Substitutions in an antibody Fv designed against a DUF371 protein

A loop tyrosine, flanked in sequence by two arginines, marked the site studied on the DUF371 domain-containing protein from Thermococci. All structures and outcomes below were computed, and none was tested experimentally.

Target: MIKETIICYGHENVKATHRSTLEITKEDYLTPRGDCIICIKANKALKDLSDELKEALKKGKKIKIRIIVDDIVDELEAFGDERLSFESDVSMVIRKSDYVDGRTLAVKANKAAKDIKRELVEKLKNPGQKVIVEIIVE

Starting Fv: VH: QVQLQESGPGLVKPSQTLSLTCSFSGFSGYYDTPDFGWIRQPSGKGLEWLAHIDDFDKKDYNPSLKSRLTISKDTSKNQVSLKITSVTAADTAVYFCARVGHADLDFDSWGQGTLVTVSS VL: DIQMTQSTSSLSASVGDRVTITCRASQSIDEYLNWYQQKPGKAVKLLIYWADTLESGVPSRFSGSGSGTDYTLTISSLQQEDFATYFCQQFLELPVTFGQGTKLEIK

Predicted starting complex, target first:
Amino acid sequence: MIKETIICYGHENVKATHRSTLEITKEDYLTPRGDCIICIKANKALKDLSDELKEALKKGKKIKIRIIVDDIVDELEAFGDERLSFESDVSMVIRKSDYVDGRTLAVKANKAAKDIKRELVEKLKNPGQKVIVEIIVE
Amino acid sequence: QVQLQESGPGLVKPSQTLSLTCSFSGFSGYYDTPDFGWIRQPSGKGLEWLAHIDDFDKKDYNPSLKSRLTISKDTSKNQVSLKITSVTAADTAVYFCARVGHADLDFDSWGQGTLVTVSS
Amino acid sequence: DIQMTQSTSSLSASVGDRVTITCRASQSIDEYLNWYQQKPGKAVKLLIYWADTLESGVPSRFSGSGSGTDYTLTISSLQQEDFATYFCQQFLELPVTFGQGTKLEIK
Repeated sequence: MIKETIICYGHENVKATHRSTLEITKEDYLTPRGDCIICIKANKALKDLSDELKEALKKGKKIKIRIIVDDIVDELEAFGDERLSFESDVSMVIRKSDYVDGRTLAVKANKAAKDIKRELVEKLKNPGQKVIVEIIVE
Repeated sequence: QVQLQESGPGLVKPSQTLSLTCSFSGFSGYYDTPDFGWIRQPSGKGLEWLAHIDDFDKKDYNPSLKSRLTISKDTSKNQVSLKITSVTAADTAVYFCARVGHADLDFDSWGQGTLVTVSS
Repeated sequence: DIQMTQSTSSLSASVGDRVTITCRASQSIDEYLNWYQQKPGKAVKLLIYWADTLESGVPSRFSGSGSGTDYTLTISSLQQEDFATYFCQQFLELPVTFGQGTKLEIK
């Protein structure tokens, strides 16, 4: 089992309404245009992920992603892909499609930003709200 | 405000290489620094996607044209370029560059296009 | 490759009319569909993404609907500035492909 933990924070402009993607970013700002972003000020982006996790993702392994805000948890599943490059030092994107670019963490996800529990998203609108994101390969 | 402007030769002879340049401006911050694509439109016809390139030099090409296409980006000049080798009359079209949306393959900002005619 | 077909190449309509433009995919595309507006000499504009979501700044008289293989763009009350050519585009898989376009003309 491989487990990677990312810590990030909410922002007043979090909407989490994008239908096909979900994004986590190190940037310290968010405009209303960023409707795939669930949290900002992340301590990790793709470049910072462990070599063990990157290797598993390049083999196309199935992953589980848990988004934890206080006592509320949401989960999604997605897959790695041999085309992943892990080049972004700014963000990571989970996609429902199989499209891969330099920001892509995983593809063929069963949830995007729109599908995250609205109770959780309401908490994400608070700038001080701590968010724990776990990436798990079993 | 994002702005895109194509430039090209206007007229190219058959069998030559067509070179196109797209100058881009008005991008600020990470969320505004997108992927770029090229789309063409022959006269009276539909749109045909040619290629796109991301921030990390990852390139995707239309498989029907892949052997003739080269896309590149020069961020120091704020330019994206497309080359098409061995052109024929079938390559006569208006050529557009466009921003590819940060999250998906939607083309949310387009240049005005540049006409290229392939003729003897 | 997924082929996109707009069976009507040209429509004539008057200001104030309700106009519907159709688009058919050669296989189910699960709402992975965008609509664009093109006027001669102007930059192409994204109108609708994900079949039914309006791009920022697009007037509410535009709407999109559909599922599976069949999609529509509707203009509820046509305005003078809406005379243009309209294209659908799938983005389920590469190569992304466009419909042939439907030209909307003044009657």

Numbering is sequential along each chain rather than by an antibody scheme. HC and LC denote the binder's heavy and light chains; unprefixed residues, including that tyrosine, Y99, are the target's. Each mutant was made from and compared with the current lead, initially the starting Fv.

HC D104→T replaced a CDR-H3 aspartate that hydrogen-bonded to H18 and S20. The mutant was predicted to be far worse than the current lead. It could not be placed on the target with confidence; the branched threonine may have held its polar group too close to the backbone to reach these partners.

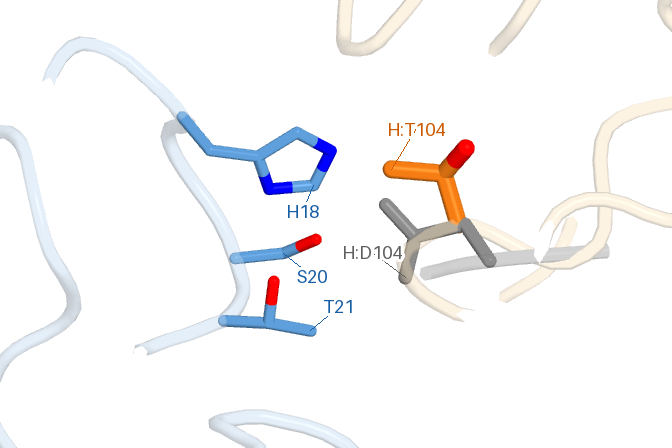
HC D104→T near H18, S20 and T21, with the old side chain gray, the new one orange and target residues blue. In every panel, a dashed line is a polar contact in that particular model; the text goes by what most predictions agree on, which may be fewer bonds.

HC D32→N + HC D35→N + HC D60→N neutralized three aspartates. In CDR-H1, the first paired with R33, while the second bonded to Y99 and R103 close to the like-charged D101; the third, in CDR-H2, grazed Y99. Modelling left the interface about as strong as before. No asparagine made a firm contact, so relief of repulsion may have offset the lost salt bridges. The lead was retained.

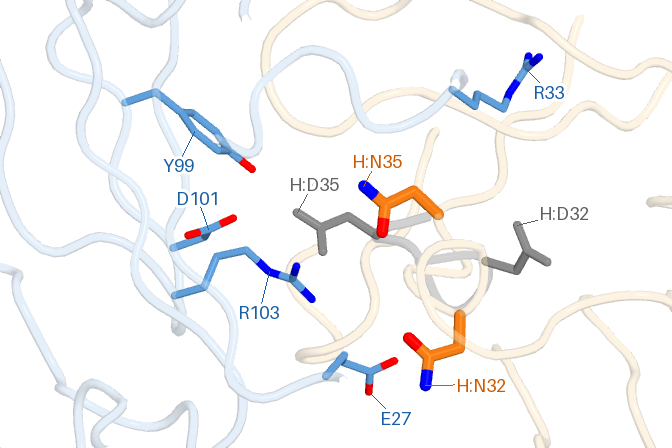
HC D32→N + HC D35→N with E27, R33, Y99, D101 and R103.

HC Y31→K + LC T53→W altered a CDR-H1 tyrosine resting against Y29 and I37 and a CDR-L2 threonine at the edge of R19. The predicted hold on the target became much looser. No reliable pose emerged, leaving lost aromatic packing and added bulk both plausible causes.

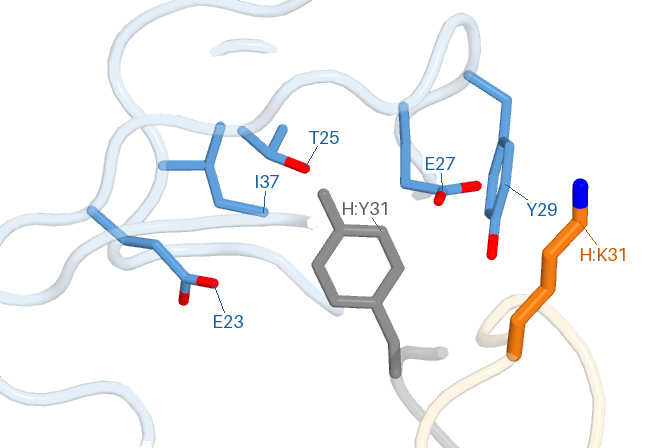
HC Y31→K, overlaid on the earlier pose, with E27, Y29 and I37.

HC T33→S + HC P34→L + HC D35→N changed consecutive CDR-H1 residues, of which only the aspartate engaged the target firmly, at Y99 and R103. With these in place, predicted affinity roughly held, and the lead stayed. The serine brushed R103 as threonine had, and the others made no lasting contact, again suggesting little net contribution from HC D35.

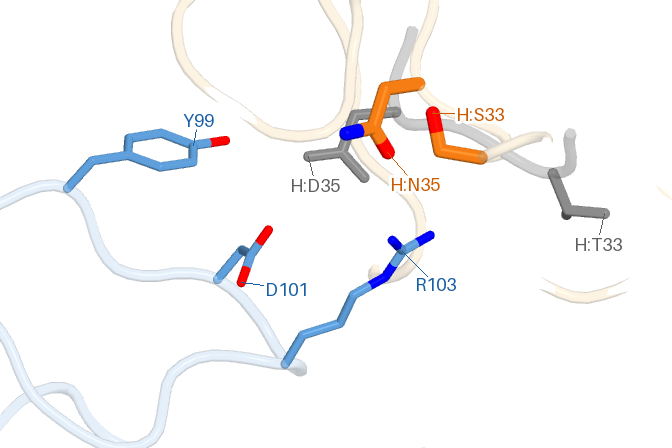
HC T33→S + HC D35→N with Y99, D101 and R103.

HC D54→T + HC F56→R replaced a CDR-H2 aspartate that touched D101 and bonded to the G102 backbone, and a phenylalanine lying against E87, S88 and G102. The pair decreased predicted affinity. The pose was uncertain, though a flexible arginine probably covered this surface less well than a flat ring, and the backbone bond may also have mattered.

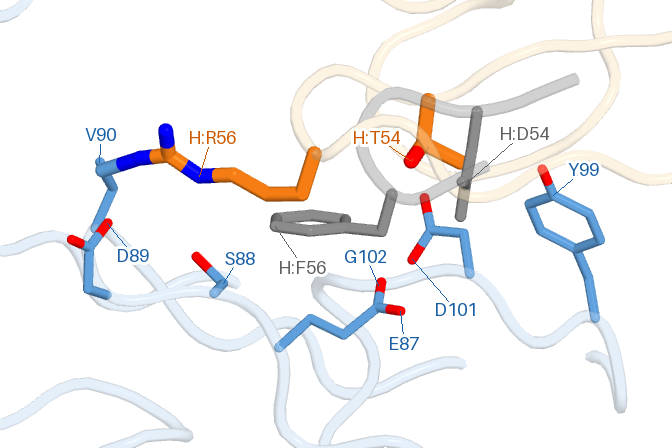
HC D54→T + HC F56→R with E87, S88, D101 and G102.

HC Y31→L + HC F56→H + HC H102→D changed a ring in each heavy-chain CDR. The first contacted Y29 and I37, the second E87, S88 and G102, and the third hydrogen-bonded to E23 and R103. The combination was a predicted loss for binding. No dependable pose was obtained, but an aspartate beside E23 could have been repelled.

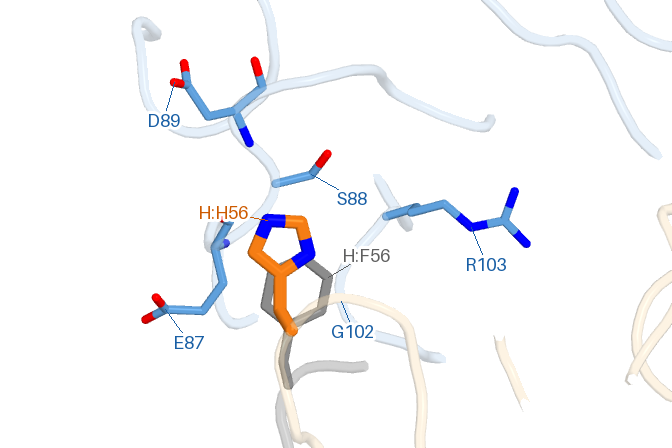
HC F56→H with E87, S88 and G102.

HC D60→Y + HC D104→N replaced the aspartate grazing Y99 and the one bonded to H18 and S20. This mutant was predicted to be better and became the current lead. The tyrosine lay against Y99 and bonded to the V100 backbone, the asparagine kept the H18 bond, and LC L94 also reached Y99. Fuller packing there may have outweighed losses that included the salt bridge to R33.

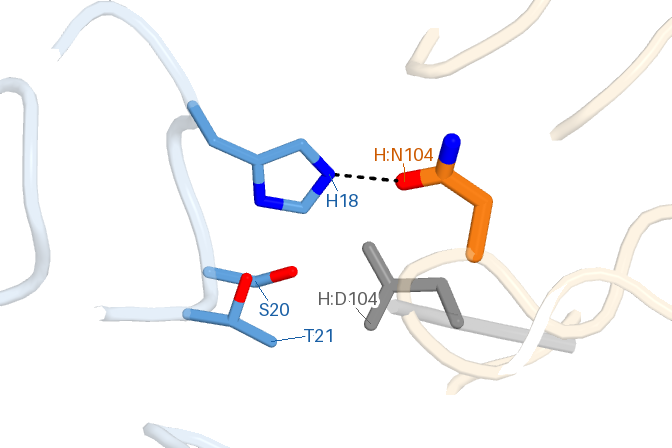
HC D104→N with H18, S20 and T21.

HC D55→E + HC Y60→D + HC N104→D lengthened a CDR-H2 aspartate that scarcely reached R103 and reverted the residues contacting Y99, V100 and H18. Modelling indicated a stronger interface, and the mutant was carried forward. HC E55 formed a salt bridge with R103, HC D104 engaged S20 and R95, and the R33 bridge returned. Only HC E55 now differed from the start, so its longer reach was the likely source of the gain.

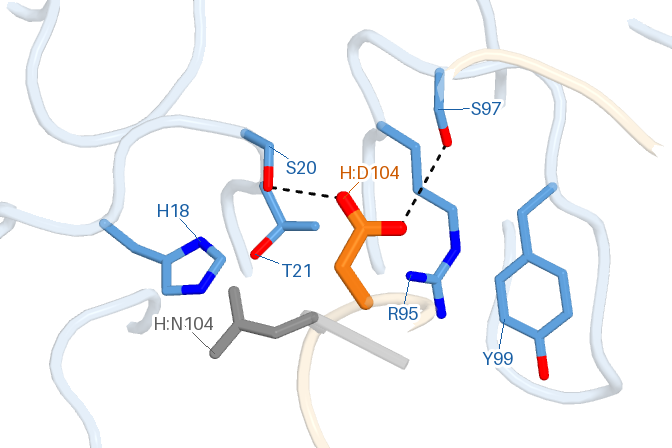
HC N104→D with H18, S20 and R95.

LC F91→W enlarged a CDR-L3 ring in marginal contact with S20. The computed hold on the target loosened. Tryptophan pressed against S20 and S97, while HC D104 traded its R95 salt bridge for a bond to H18, suggesting that the bulk disturbed neighbouring polar contacts.

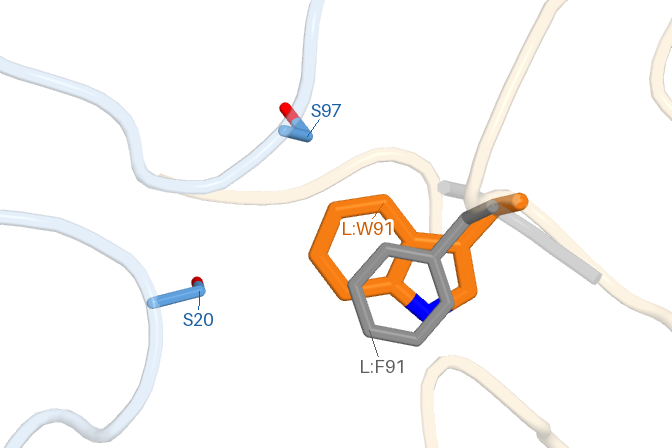
LC F91→W with S20 and S97.

HC A103→T + HC L105→T changed a CDR-H3 alanine that touched H18 and bonded through its backbone to R95, and a leucine set against Y99. With both threonines present, predicted affinity fell sharply. HC T103 bonded to H18 and reached T21 and C36, but HC T105 lost Y99. Losing that hydrophobic contact was the likelier cause, although the substitutions were not separated.

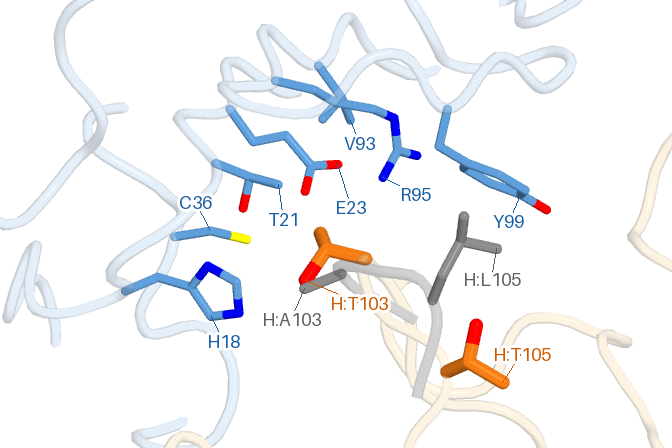
HC A103→T + HC L105→T with H18, T21, C36 and Y99.

HC H102→T + LC L92→H replaced the histidine bridging E23 and R103 and a CDR-L3 leucine skirting S97 and D98. The change decreased the binder's expected affinity. The threonine only brushed H18, and the new histidine D98. Threonine was probably too short to span the two charged partners.

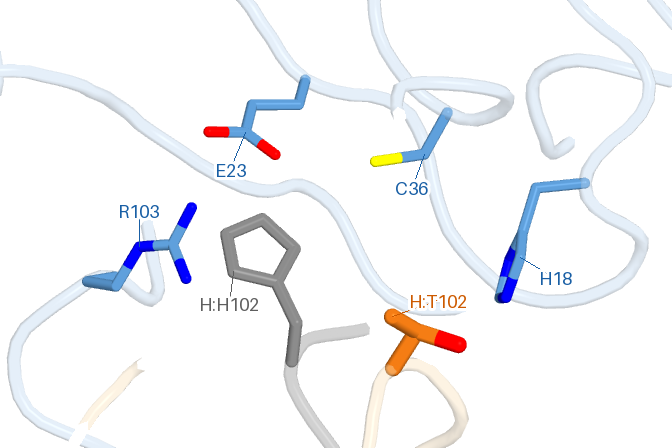
HC H102→T with H18, E23 and R103.

HC Y30→G + HC D32→S + LC Y32→R removed a CDR-H1 tyrosine that now bonded to E23 and T25 and lay against E27, the aspartate paired with R33, and a CDR-L1 tyrosine against K96 and S97. This was a large predicted loss for binding. The Fv shifted, and although the serine bonded to E23, glycine and arginine made only glancing contacts. The missing rings may have been needed to seat the binder.

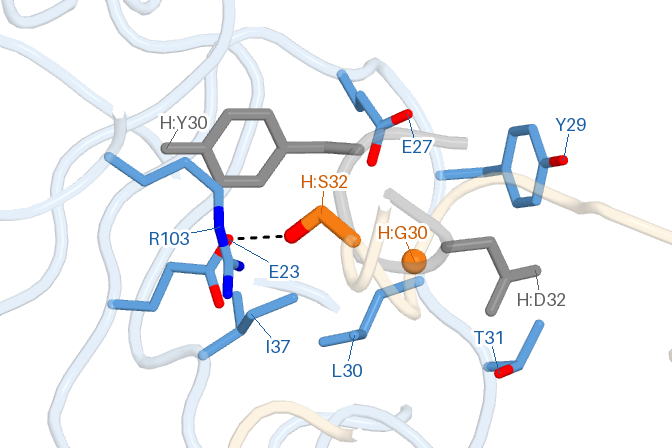
HC Y30→G + HC D32→S with E23, E27 and Y29, the old binder overlaid on the new pose.

HC D35→N + HC E55→D neutralized the aspartate near D101 and shortened the glutamate paired with R103. The mutant was predicted to be far worse than the current lead. Neither new residue held a contact, and the bridge from HC D104 to R95 disappeared. Because HC D35→N had twice been tolerated in combinations, the shortening was the more probable cause.

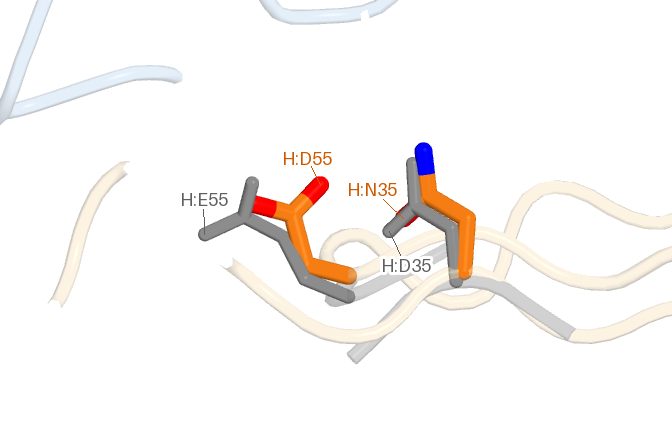
HC D35→N + HC E55→D, the old binder overlaid on the new pose, with no target residue near enough to draw.

HC Y30→G + HC E55→V replaced the tyrosine at E23, T25 and E27 and the glutamate at R103. The modelled interface weakened greatly. Both new residues made only faint contacts, and HC Y31 moved from T31, R33 and G34 toward E27 and Y29. Loss of either the ring or the salt bridge could have contributed.

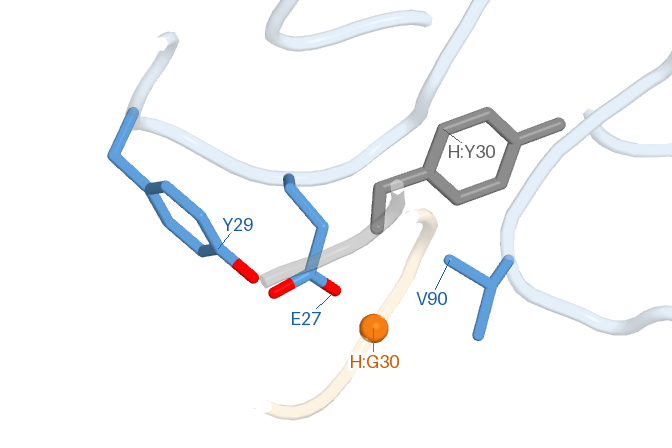
HC Y30→G with E27, Y29 and V90, the old binder overlaid on the new pose.

HC D60→Y + HC V100→L changed an aspartate grazing the target's V100 and a CDR-H3 valine without lasting target contact. The predicted hold tightened, and both substitutions entered the lead. The tyrosine again lay against Y99 and bonded to the target's V100 backbone, as HC K58 had previously, while LC L94 reached Y99. The leucine remained out of contact, pointing to the tyrosine, although an indirect effect on CDR-H3 was possible.

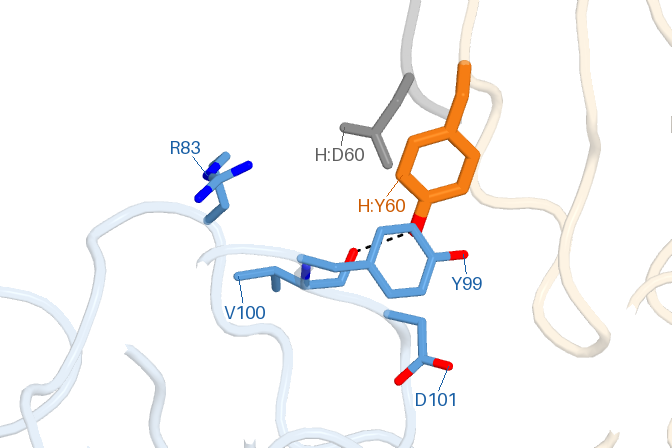
HC D60→Y with target residues R83, Y99, V100 and D101.

HC Y30→W enlarged the tyrosine that bonded to E23 and nestled among E23, E27 and V90. With tryptophan there, predicted affinity fell. It kept the backbone bond to Y29 but packed only against that residue, suggesting that the site suited the size and hydroxyl of tyrosine.

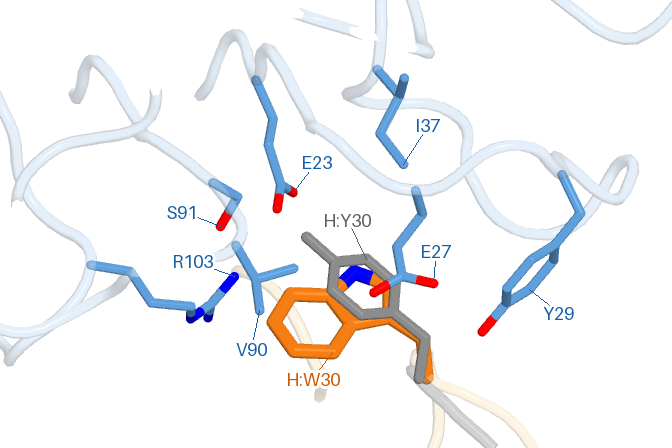
HC Y30→W with E23, E27, Y29 and V90.

HC A103→V added two methyl groups to the alanine beside H18. This increased predicted affinity, and the mutant became the lead. Valine kept the backbone bond to R95 and contacted H18, T21 and C36, apparently filling a small recess. LC T53 gained a bond to R19, while those from HC D104 to S20 and LC W50 to R19 were lost.

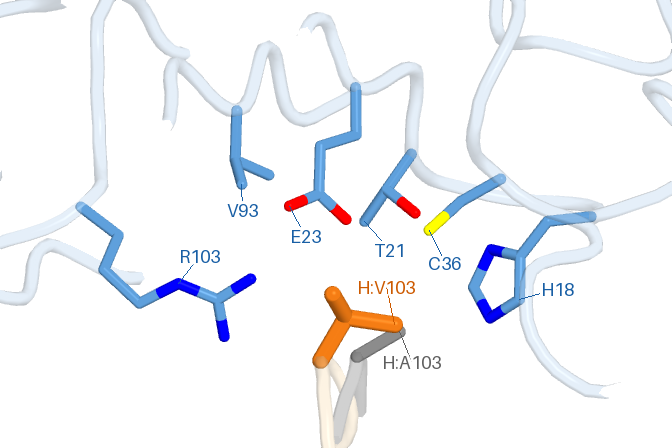
HC A103→V with H18, T21 and C36.

The best design overall carried HC D55→E + HC D60→Y + HC V100→L + HC A103→V. It was predicted to bind far better than the start, with a confidently modelled interface.

Final Fv: VH: QVQLQESGPGLVKPSQTLSLTCSFSGFSGYYDTPDFGWIRQPSGKGLEWLAHIDEFDKKYYNPSLKSRLTISKDTSKNQVSLKITSVTAADTAVYFCARLGHVDLDFDSWGQGTLVTVSS VL: DIQMTQSTSSLSASVGDRVTITCRASQSIDEYLNWYQQKPGKAVKLLIYWADTLESGVPSRFSGSGSGTDYTLTISSLQQEDFATYFCQQFLELPVTFGQGTKLEIK

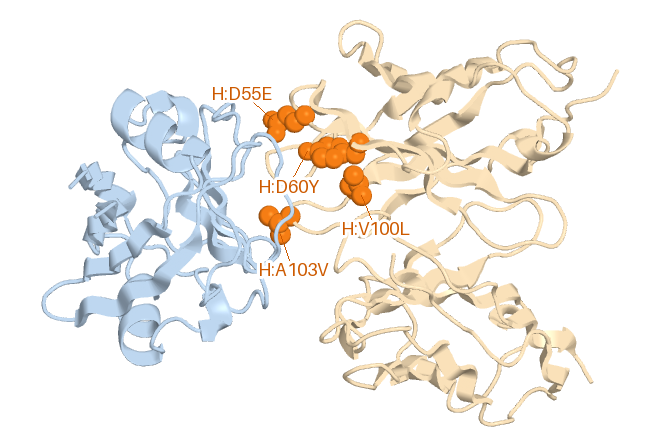
The final complex, with the target pale blue, the binder pale orange and side chains differing from the start as orange spheres.

The predictions favored a binder that surrounded Y99 with aromatic and aliphatic side chains, notably HC Y60, HC L105 and LC L94, and placed a small hydrophobic residue, HC V103, against H18, T21 and C36. In CDR-H3 they also favored histidine at HC 102 to bridge E23 and R103, and aspartate or possibly asparagine at HC 104 beside H18. Tyrosine was preferred at HC 30, and combined mutants supported keeping the rings of HC Y31 and HC F56. Glutamate was favored over aspartate at HC 55, although its R103 salt bridge was not among the final contacts. The predictions disfavored threonine at HC 104, tryptophan at HC 30 or LC 91 and, less certainly, shorter side chains at HC 102 and HC 105.